Interviewer: The target is the serine/threonine-protein kinase RsbW from Stella: MPARTIRISKSLEDLQSIAEFVETFCAEEGVADGAAFHLSLVVEEAASNVVRHAYAQGGTDGTLSMERSGDSVTVEIVDDGPAFDPLSVPPPDPNQPLMEREIGGLGVEMIRRMTDRQDYRRDAGRNRLTLVKQV

The starting design is a 92-residue minibinder: GLVEQAEEVVEEARKVKAEVDANDSYTEFEKEFLYKRILGLAIVLAEKLVNKNMKEKAIELKEQLEEVMEPMIKKSPKVKSLFNELGEIINS

Here is the predicted structure of the unmutated complex.
């Protein structure tokens, strides 16, 4: 099936459209509920990183793409913010709003736990995070 | 270490509950998002605790989170599914 793509909103309050996109993708592609919930959680966390870091620091364009090929789902998240590897451990900031707060790099560990491959690259002024989950 | 991280997750869960209970402007999606993320983090920690032969601490983590988020566990299939996964990891 061809990849499906959605723009990541500049506000965390609009993450519901991302969650609905993931649910629709998983339903259409026949992804079982357990894997679908893991994908939803991981994609929402990764998309929130674009809002928290890329858009907050001058980025203007973030996209999420999902594609199933056989028994693999590939997620790509691309933004035009400053170079930022979302697989790195962010510093704690207890003053962040609840929707933006990090707990000691545990978000990265969650992404690694719930997907099978993770890759980050910086290319042509864009950050590209690729996540692969066997479903 | 792991025990301190588990305490931080529980403390964050309690802050989430206090704030969403006190503030009617949180949507059901936002509440679900906050609690799902806490459970995702708890799953990571529980697996590590069990692997380090600290199962009692993983049980304590689960019990403290259940106390905080019981209404959401009953209401949201996604929150319930993650909470059940947390229990399965501990009993693995």
């Amino acid at each position: 099936m061809p990849a499906r793509t959605i723009r990541i909103s500049k506000s965390l309050e609009d993450l519901q459209s991302i969650a609905e996109f993931v649910e629709t993708f998983c339903a259409e592609e026949g992804v079982a509920d357990g894997a679908a919930f893991h994908l939803s959680l991981v994609v929402e966390e990764a998309a929130s990183n674009v809002v928290r870091h890329a858009y907050a620091q001058g980025g203007t364009d973030g996209t999420l793409s999902m594609e199933r090929s056989g028994d693999s789902v590939t997620v790509e998240i691309v933004d035009d913010g400053p170079a930022f590897d979302p697989l790195s451990v962010p510093p704690p900031d207890p003053n962040q709003p609840l929707m933006e707060r990090e707990i000691g790099g545990l978000g990265v560990e969650m992404i690694r736990r719930m997907t099978d491959r993770q890759d980050y690259r910086r290319d042509a002024g864009r950050n590209r995070l690729t996540l692969v989950k066997q479903v | 270490g792991l025990v301190e991280q588990a305490e931080e997750v529980v403390e964050e869960a309690r802050k989430v509950k206090a704030e969403v209970d006190a503030n009617d402007s949180y949507t059901e999606f936002e509440k679900e998002f906050l609690y799902k993320r806490i459970l995702g983090l708890a799953i990571v920690l529980a697996e590590k605790l069990v692997n380090k032969n600290m199962k009692e601490k993983a049980i304590e983590l689960k019990e403290q989170l259940e106390e905080v988020m019981e209404p959401m566990i009953k209401k949201s299939p996604k929150v319930k599914s993650l909470f059940n996964e947390l229990g399965e990891i501990i009993n693995s």

Where do they meet?

Designer: The binder's first helix lies against the target's loop from Leu98 to Gly104. Its second and fourth helices meet target helices carrying hydrophobic residues such as Leu15, Phe37 and Met114, and charged ones such as Glu44 and Arg113. All structures and outcomes here are model predictions, untested by experiment.

Interviewer: The first step is Glu12Leu, in the binder's first helix. What does the glutamate touch?

Designer: The target's Ile103 and Arg101, with a salt bridge to the latter. The change is predicted to stabilize the complex and becomes the current lead. Leucine keeps both neighbors, and its nonpolar surface probably suits Ile103 enough to outweigh the lost bridge.

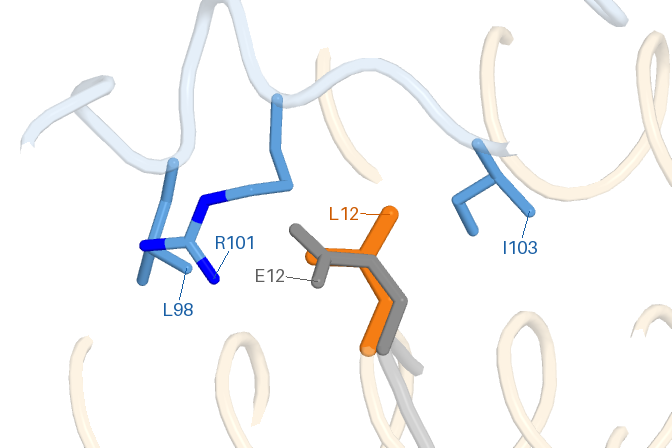
Glu12Leu near Leu98, Arg101 and Ile103, with the old side chain gray, the new one orange and target residues blue. Only one of the repeated predictions is pictured each time, with dashes for its possible hydrogen bonds; only those that persist from model to model count as bonds in the text.

Interviewer: What about Glu30Phe, Phe33Tyr and Arg37Tyr, in the second helix?

Designer: Glu30 touches target Met99, as does Phe33, which also meets Leu15 and Glu44. Arg37 forms salt bridges with target Glu45 and Glu102 and hydrogen-bonds to Arg101's backbone. The trio is predicted to destabilize the complex greatly. Tyr37 merely rests on target Met110, and the other two leave Met99. Losing arginine's polar network is a plausible cause.

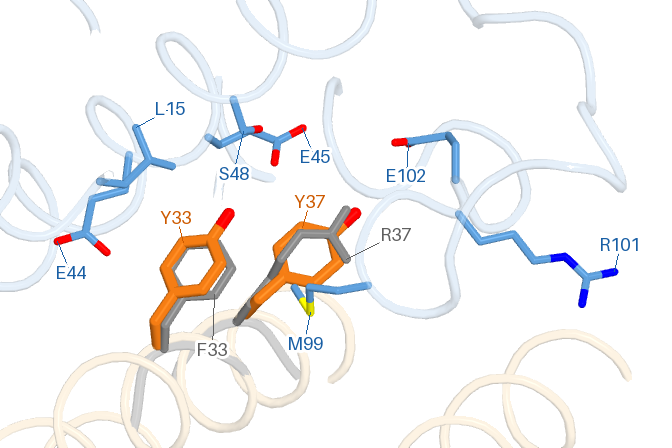
Arg37Tyr and Phe33Tyr amid target Leu15, Glu44, Glu45, Met99 and Glu102.

Interviewer: And Phe33Tyr with Val79Thr?

Designer: Phe33 has those same three partners; Val79, in the fourth helix, has no steady one. This pair is predicted to stabilize the complex, so both are kept. Neither position changes partners, leaving the gain unexplained.

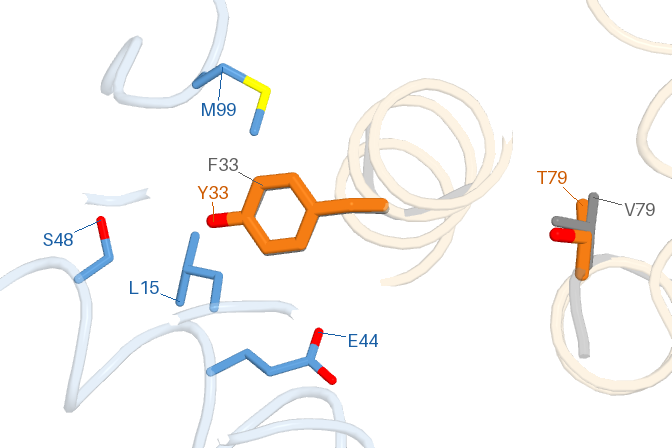
Phe33Tyr and Val79Thr, with target Leu15, Glu44 and Met99.

Interviewer: Next come Arg37His, Lys48His and Pro77Phe.

Designer: Arg37 holds its network, Lys48 pairs with target Glu109, and Pro77 grazes target Phe37. Strong destabilization is predicted. Phe77 sits against Phe37, but neither histidine keeps a salt bridge, probably because histidine is shorter and mostly uncharged.

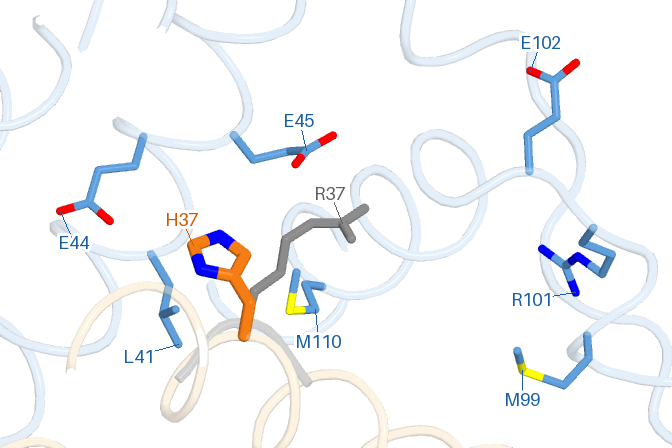
Arg37His near target Leu41, Glu45 and Glu102.

Interviewer: How about Asp24Pro with Leu41Tyr?

Designer: Asp24, in a binder loop, makes no lasting target contact, while binder Leu41 leans on target Leu106. Predicted stability is essentially unchanged, and the current lead stays. Tyrosine also meets Leu106, suggesting room for a ring.

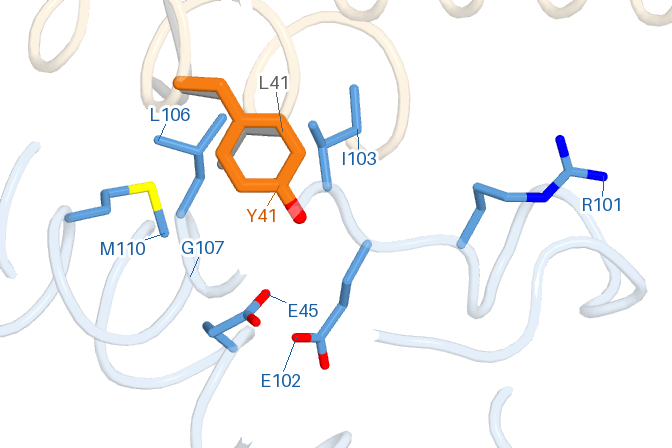
Leu41Tyr near target Ile103, Leu106 and Met110.

Interviewer: Suppose Asp24Pro comes with Leu34Met and Glu47Asp?

Designer: Asp24 lacks a partner, Leu34 lies against target Leu98 and Met99, and Glu47 pairs with target Arg113. Together they are predicted to stabilize the complex, and all three join the current lead. Their partners stay the same. Flexible methionine may fit the loop better, but no single change can be credited.

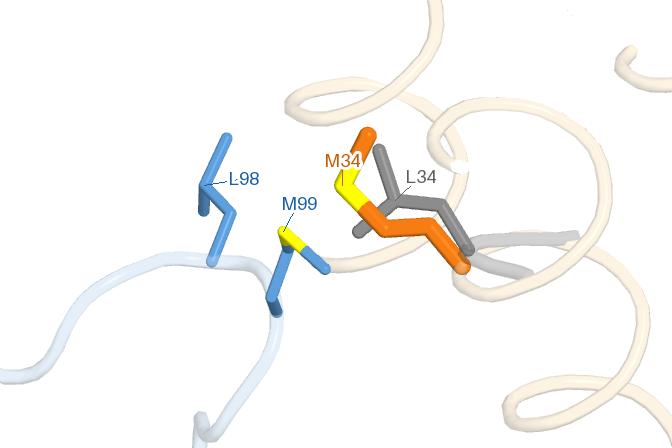
Leu34Met beside target Leu98 and Met99.

Interviewer: What does Pro77Ala do?

Designer: The proline only brushes target Phe37. Stability is predicted to stay about level, so alanine is not adopted. It is just as peripheral, which probably explains the indifference.

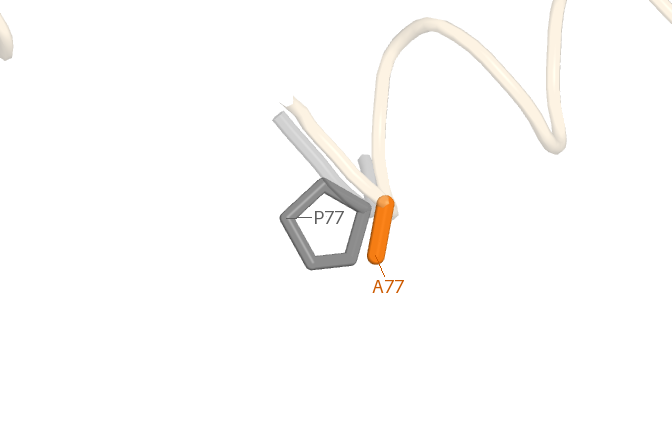
Pro77Ala, with no target residue close enough to draw.

Interviewer: And Phe29Glu, Arg37Lys and Ile43Leu, all in the second helix?

Designer: Phe29 covers target Leu15, Gln16 and Ala19, Arg37 bridges its two glutamates, and Ile43 rests on target Arg113 and Met114. These changes are predicted to destabilize the complex severely. Glu29 retains only Gln16, and Leu43 only Met114. Lys37 keeps Gli45's salt bridge but loses Glu102 and nears the target's positive Arg52. Lost packing and poorer charge pairing may both contribute.

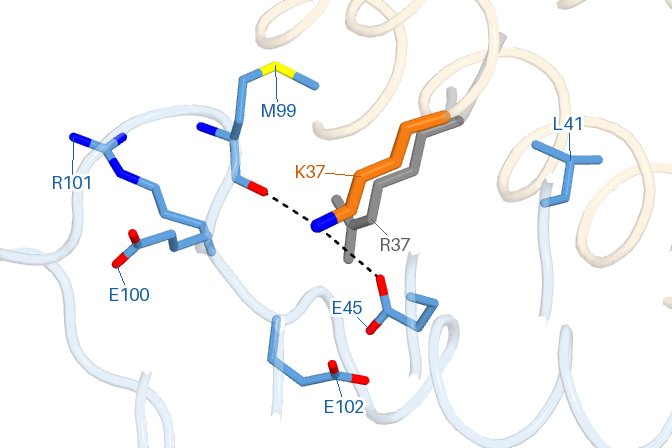
Arg37Lys near target Glu45, Met99 and Glu102.

Interviewer: What happens with Glu19Arg and Glu85Ser?

Designer: Glu19, in the first helix, touches target Leu98. Glu85, in the fourth, hydrogen-bonds to target His38 and pairs with Arg113. The prediction is a far less stable complex. Arg19 still meets Leu98, but the short, neutral serine loses both partners, making it the likelier culprit.

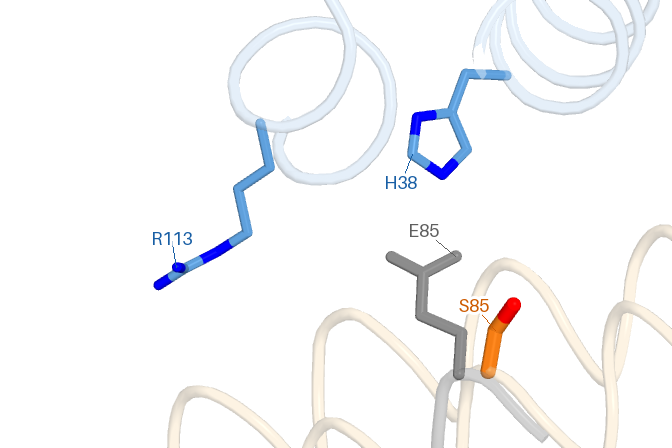
Glu85Ser with target His38 and Arg113.

Interviewer: And Ile43Lys alone?

Designer: Isoleucine sits against target Arg113 and Met114. Lysine is predicted to destabilize the complex sharply, and no reliable bound arrangement emerges. Its contacts are therefore unknown, though a positive charge would plausibly suit neither neighbor.

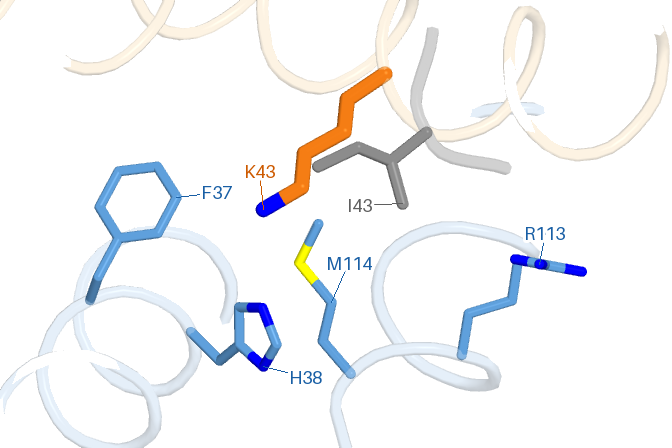
Ile43Lys with target Phe37, His38, Arg113 and Met114.

Interviewer: What about the opposite charge, Ile43Glu, with Arg37Lys?

Designer: That replaces the same isoleucine and the arginine linking target Glu45 and Glu102. A large loss of stability is predicted. Glu43 hydrogen-bonds to target His38 but leaves Arg113 and Met114, while Lys37 loses Glu102. Position 43 seems to need nonpolar packing, though the lysine may share the blame.

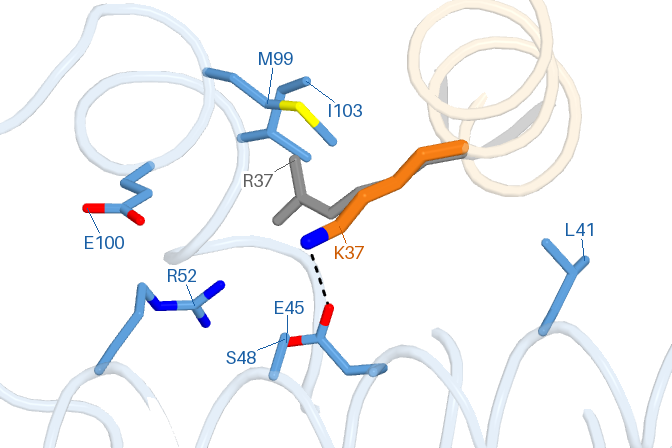
Arg37Lys among target Glu45, Arg52 and Ile103.

Interviewer: How do Val9Gln and Lys36Leu fare?

Designer: Val9 touches target Ile103; Lys36 lies along target Leu41 and pairs with Glu44. They are predicted to destabilize the complex substantially. Gln9 only skims target Leu106, Leu36 cannot form the salt bridge, and binder Glu8 and Leu12 also leave Ile103. Both helices apparently lose grip.

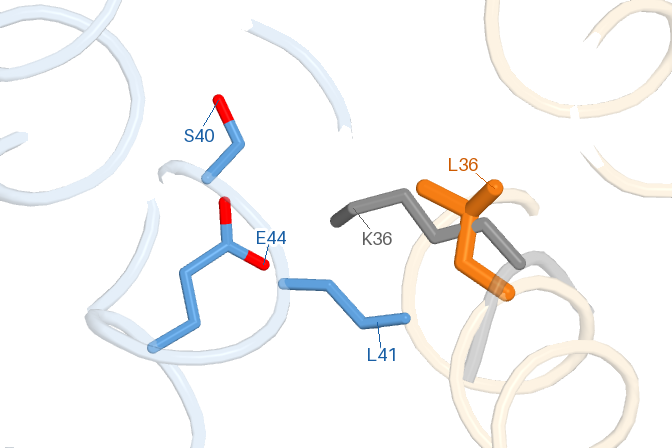
Lys36Leu near target Ser40, Leu41 and Glu44.

Interviewer: Now take Gln5Val, Leu12Glu and Phe29Glu.

Designer: Gln5 and Leu12 touch target Ile103, Leu12 also meets Arg101, and Phe29 covers the patch around target Leu15. The complex is predicted to be much less stable. Val5 keeps Ile103, but Glu12 shifts to target Leu98 and Met99, and Glu29 has no steady partner. Charges probably suit these hydrophobic spots poorly, as the first step suggested for position 12.

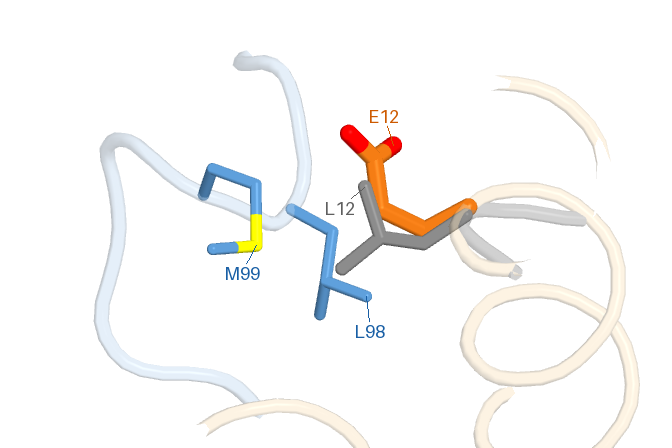
Leu12Glu near target Leu98 and Met99, with the old binder laid onto the new pose.

Interviewer: What of Tyr33Asp, Arg37Lys and Leu41Ile?

Designer: Tyr33 spans target Leu15, Glu44 and Met99, Arg37 holds its network, and binder Leu41 meets target Leu106. The set is predicted to destabilize the complex heavily, and the binder sits differently. Asp33 pairs with target Arg52 but approaches negative Glu45, Lys37 loses Glu102, and Ile41 moves to target Glu109 and Met110. Losing the ring may help unseat the helix.

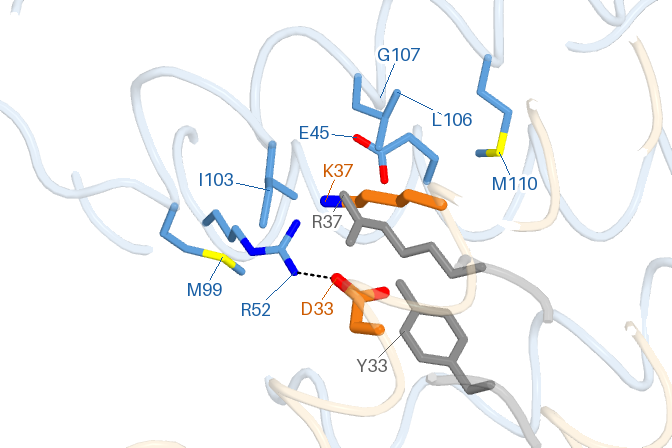
Arg37Lys and Tyr33Asp near target Glu45, Arg52 and Met99.

Interviewer: And Tyr33Leu, Arg37Lys and Lys48Ile?

Designer: Tyr33 and Arg37 start with those same partners, and Lys48 pairs with target Glu109. Predicted stability falls steeply. Leu33 keeps only target Leu15, Lys37 loses Glu102, and Ile48 trades its salt bridge for packing on target Arg113. Leucine seems unable to match the ring's reach, and lysine lacks arginine's branched hydrogen-bonding tip.

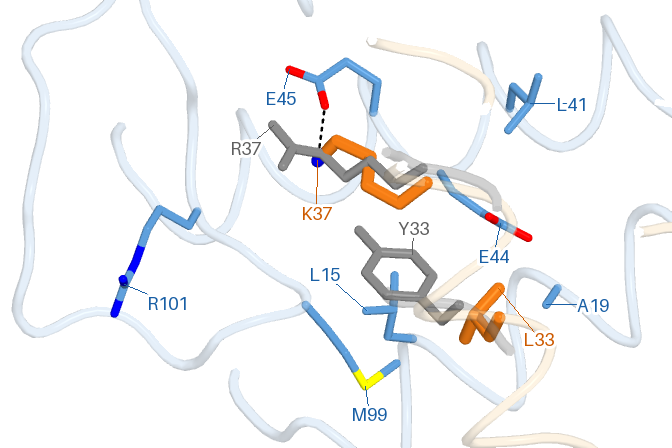
Arg37Lys and Tyr33Leu near target Leu15, Glu44, Glu45 and Met99.

Interviewer: What about Glu85Leu by itself?

Designer: The glutamate links target His38 and Arg113. Replacing it is predicted to destabilize the complex greatly. Leucine scarcely reaches His38 and has no charge for Arg113. As with serine, the missing carboxylate is the likely reason.

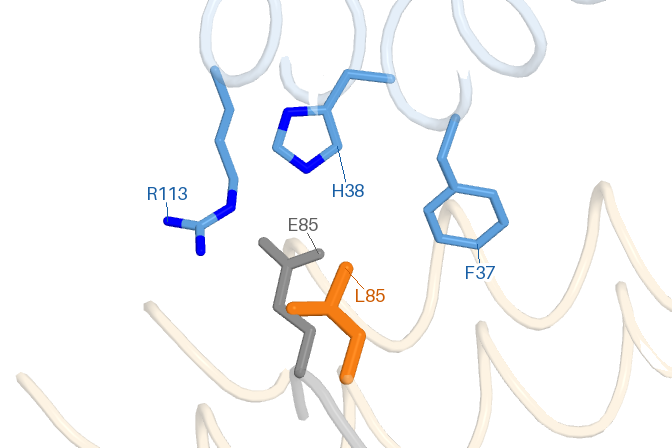
Glu85Leu near target Phe37, His38 and Arg113.

Interviewer: Which design comes out best?

Designer: The one carrying Glu12Leu, Asp24Pro, Phe33Tyr, Leu34Met, Glu47Asp and Val79Thr. Its complex is confidently modelled and predicted to be far more stable than the starting one. Its sequence is: GLVEQAEEVVELARKVKAEVDANPSYTEFEKEYMYKRILGLAIVLADKLVNKNMKEKAIELKEQLEEVMEPMIKKSPKTKSLFNELGEIINS

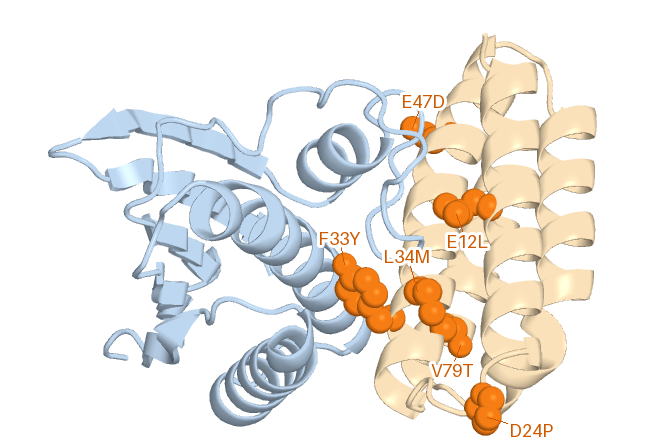
The final complex, with the target pale blue, the binder pale orange and changed side chains as orange spheres.

Interviewer: So what does this target want from a binder?

Designer: The predictions favor nonpolar side chains against the target's loop, at binder positions 9, 12 and 34, along with aromatic rings at 29 and 33 near target Leu15 and isoleucine at 43 against Met114. They also favor matched charges: binder Arg37 for target Glu45 and Glu102, lysines at 36 and 48 for Glu44 and Glu109, and acids at 47 and 85 for Arg113.

Single changes give the clearest support, for Leu12, Ile43 and Glu85. Every replacement of Arg37, even lysine, fares badly, though always alongside other changes. Binder positions 41 and 77 look more tolerant. The predictions argue against putting charges on the hydrophobic patches or removing the carboxylate at 85.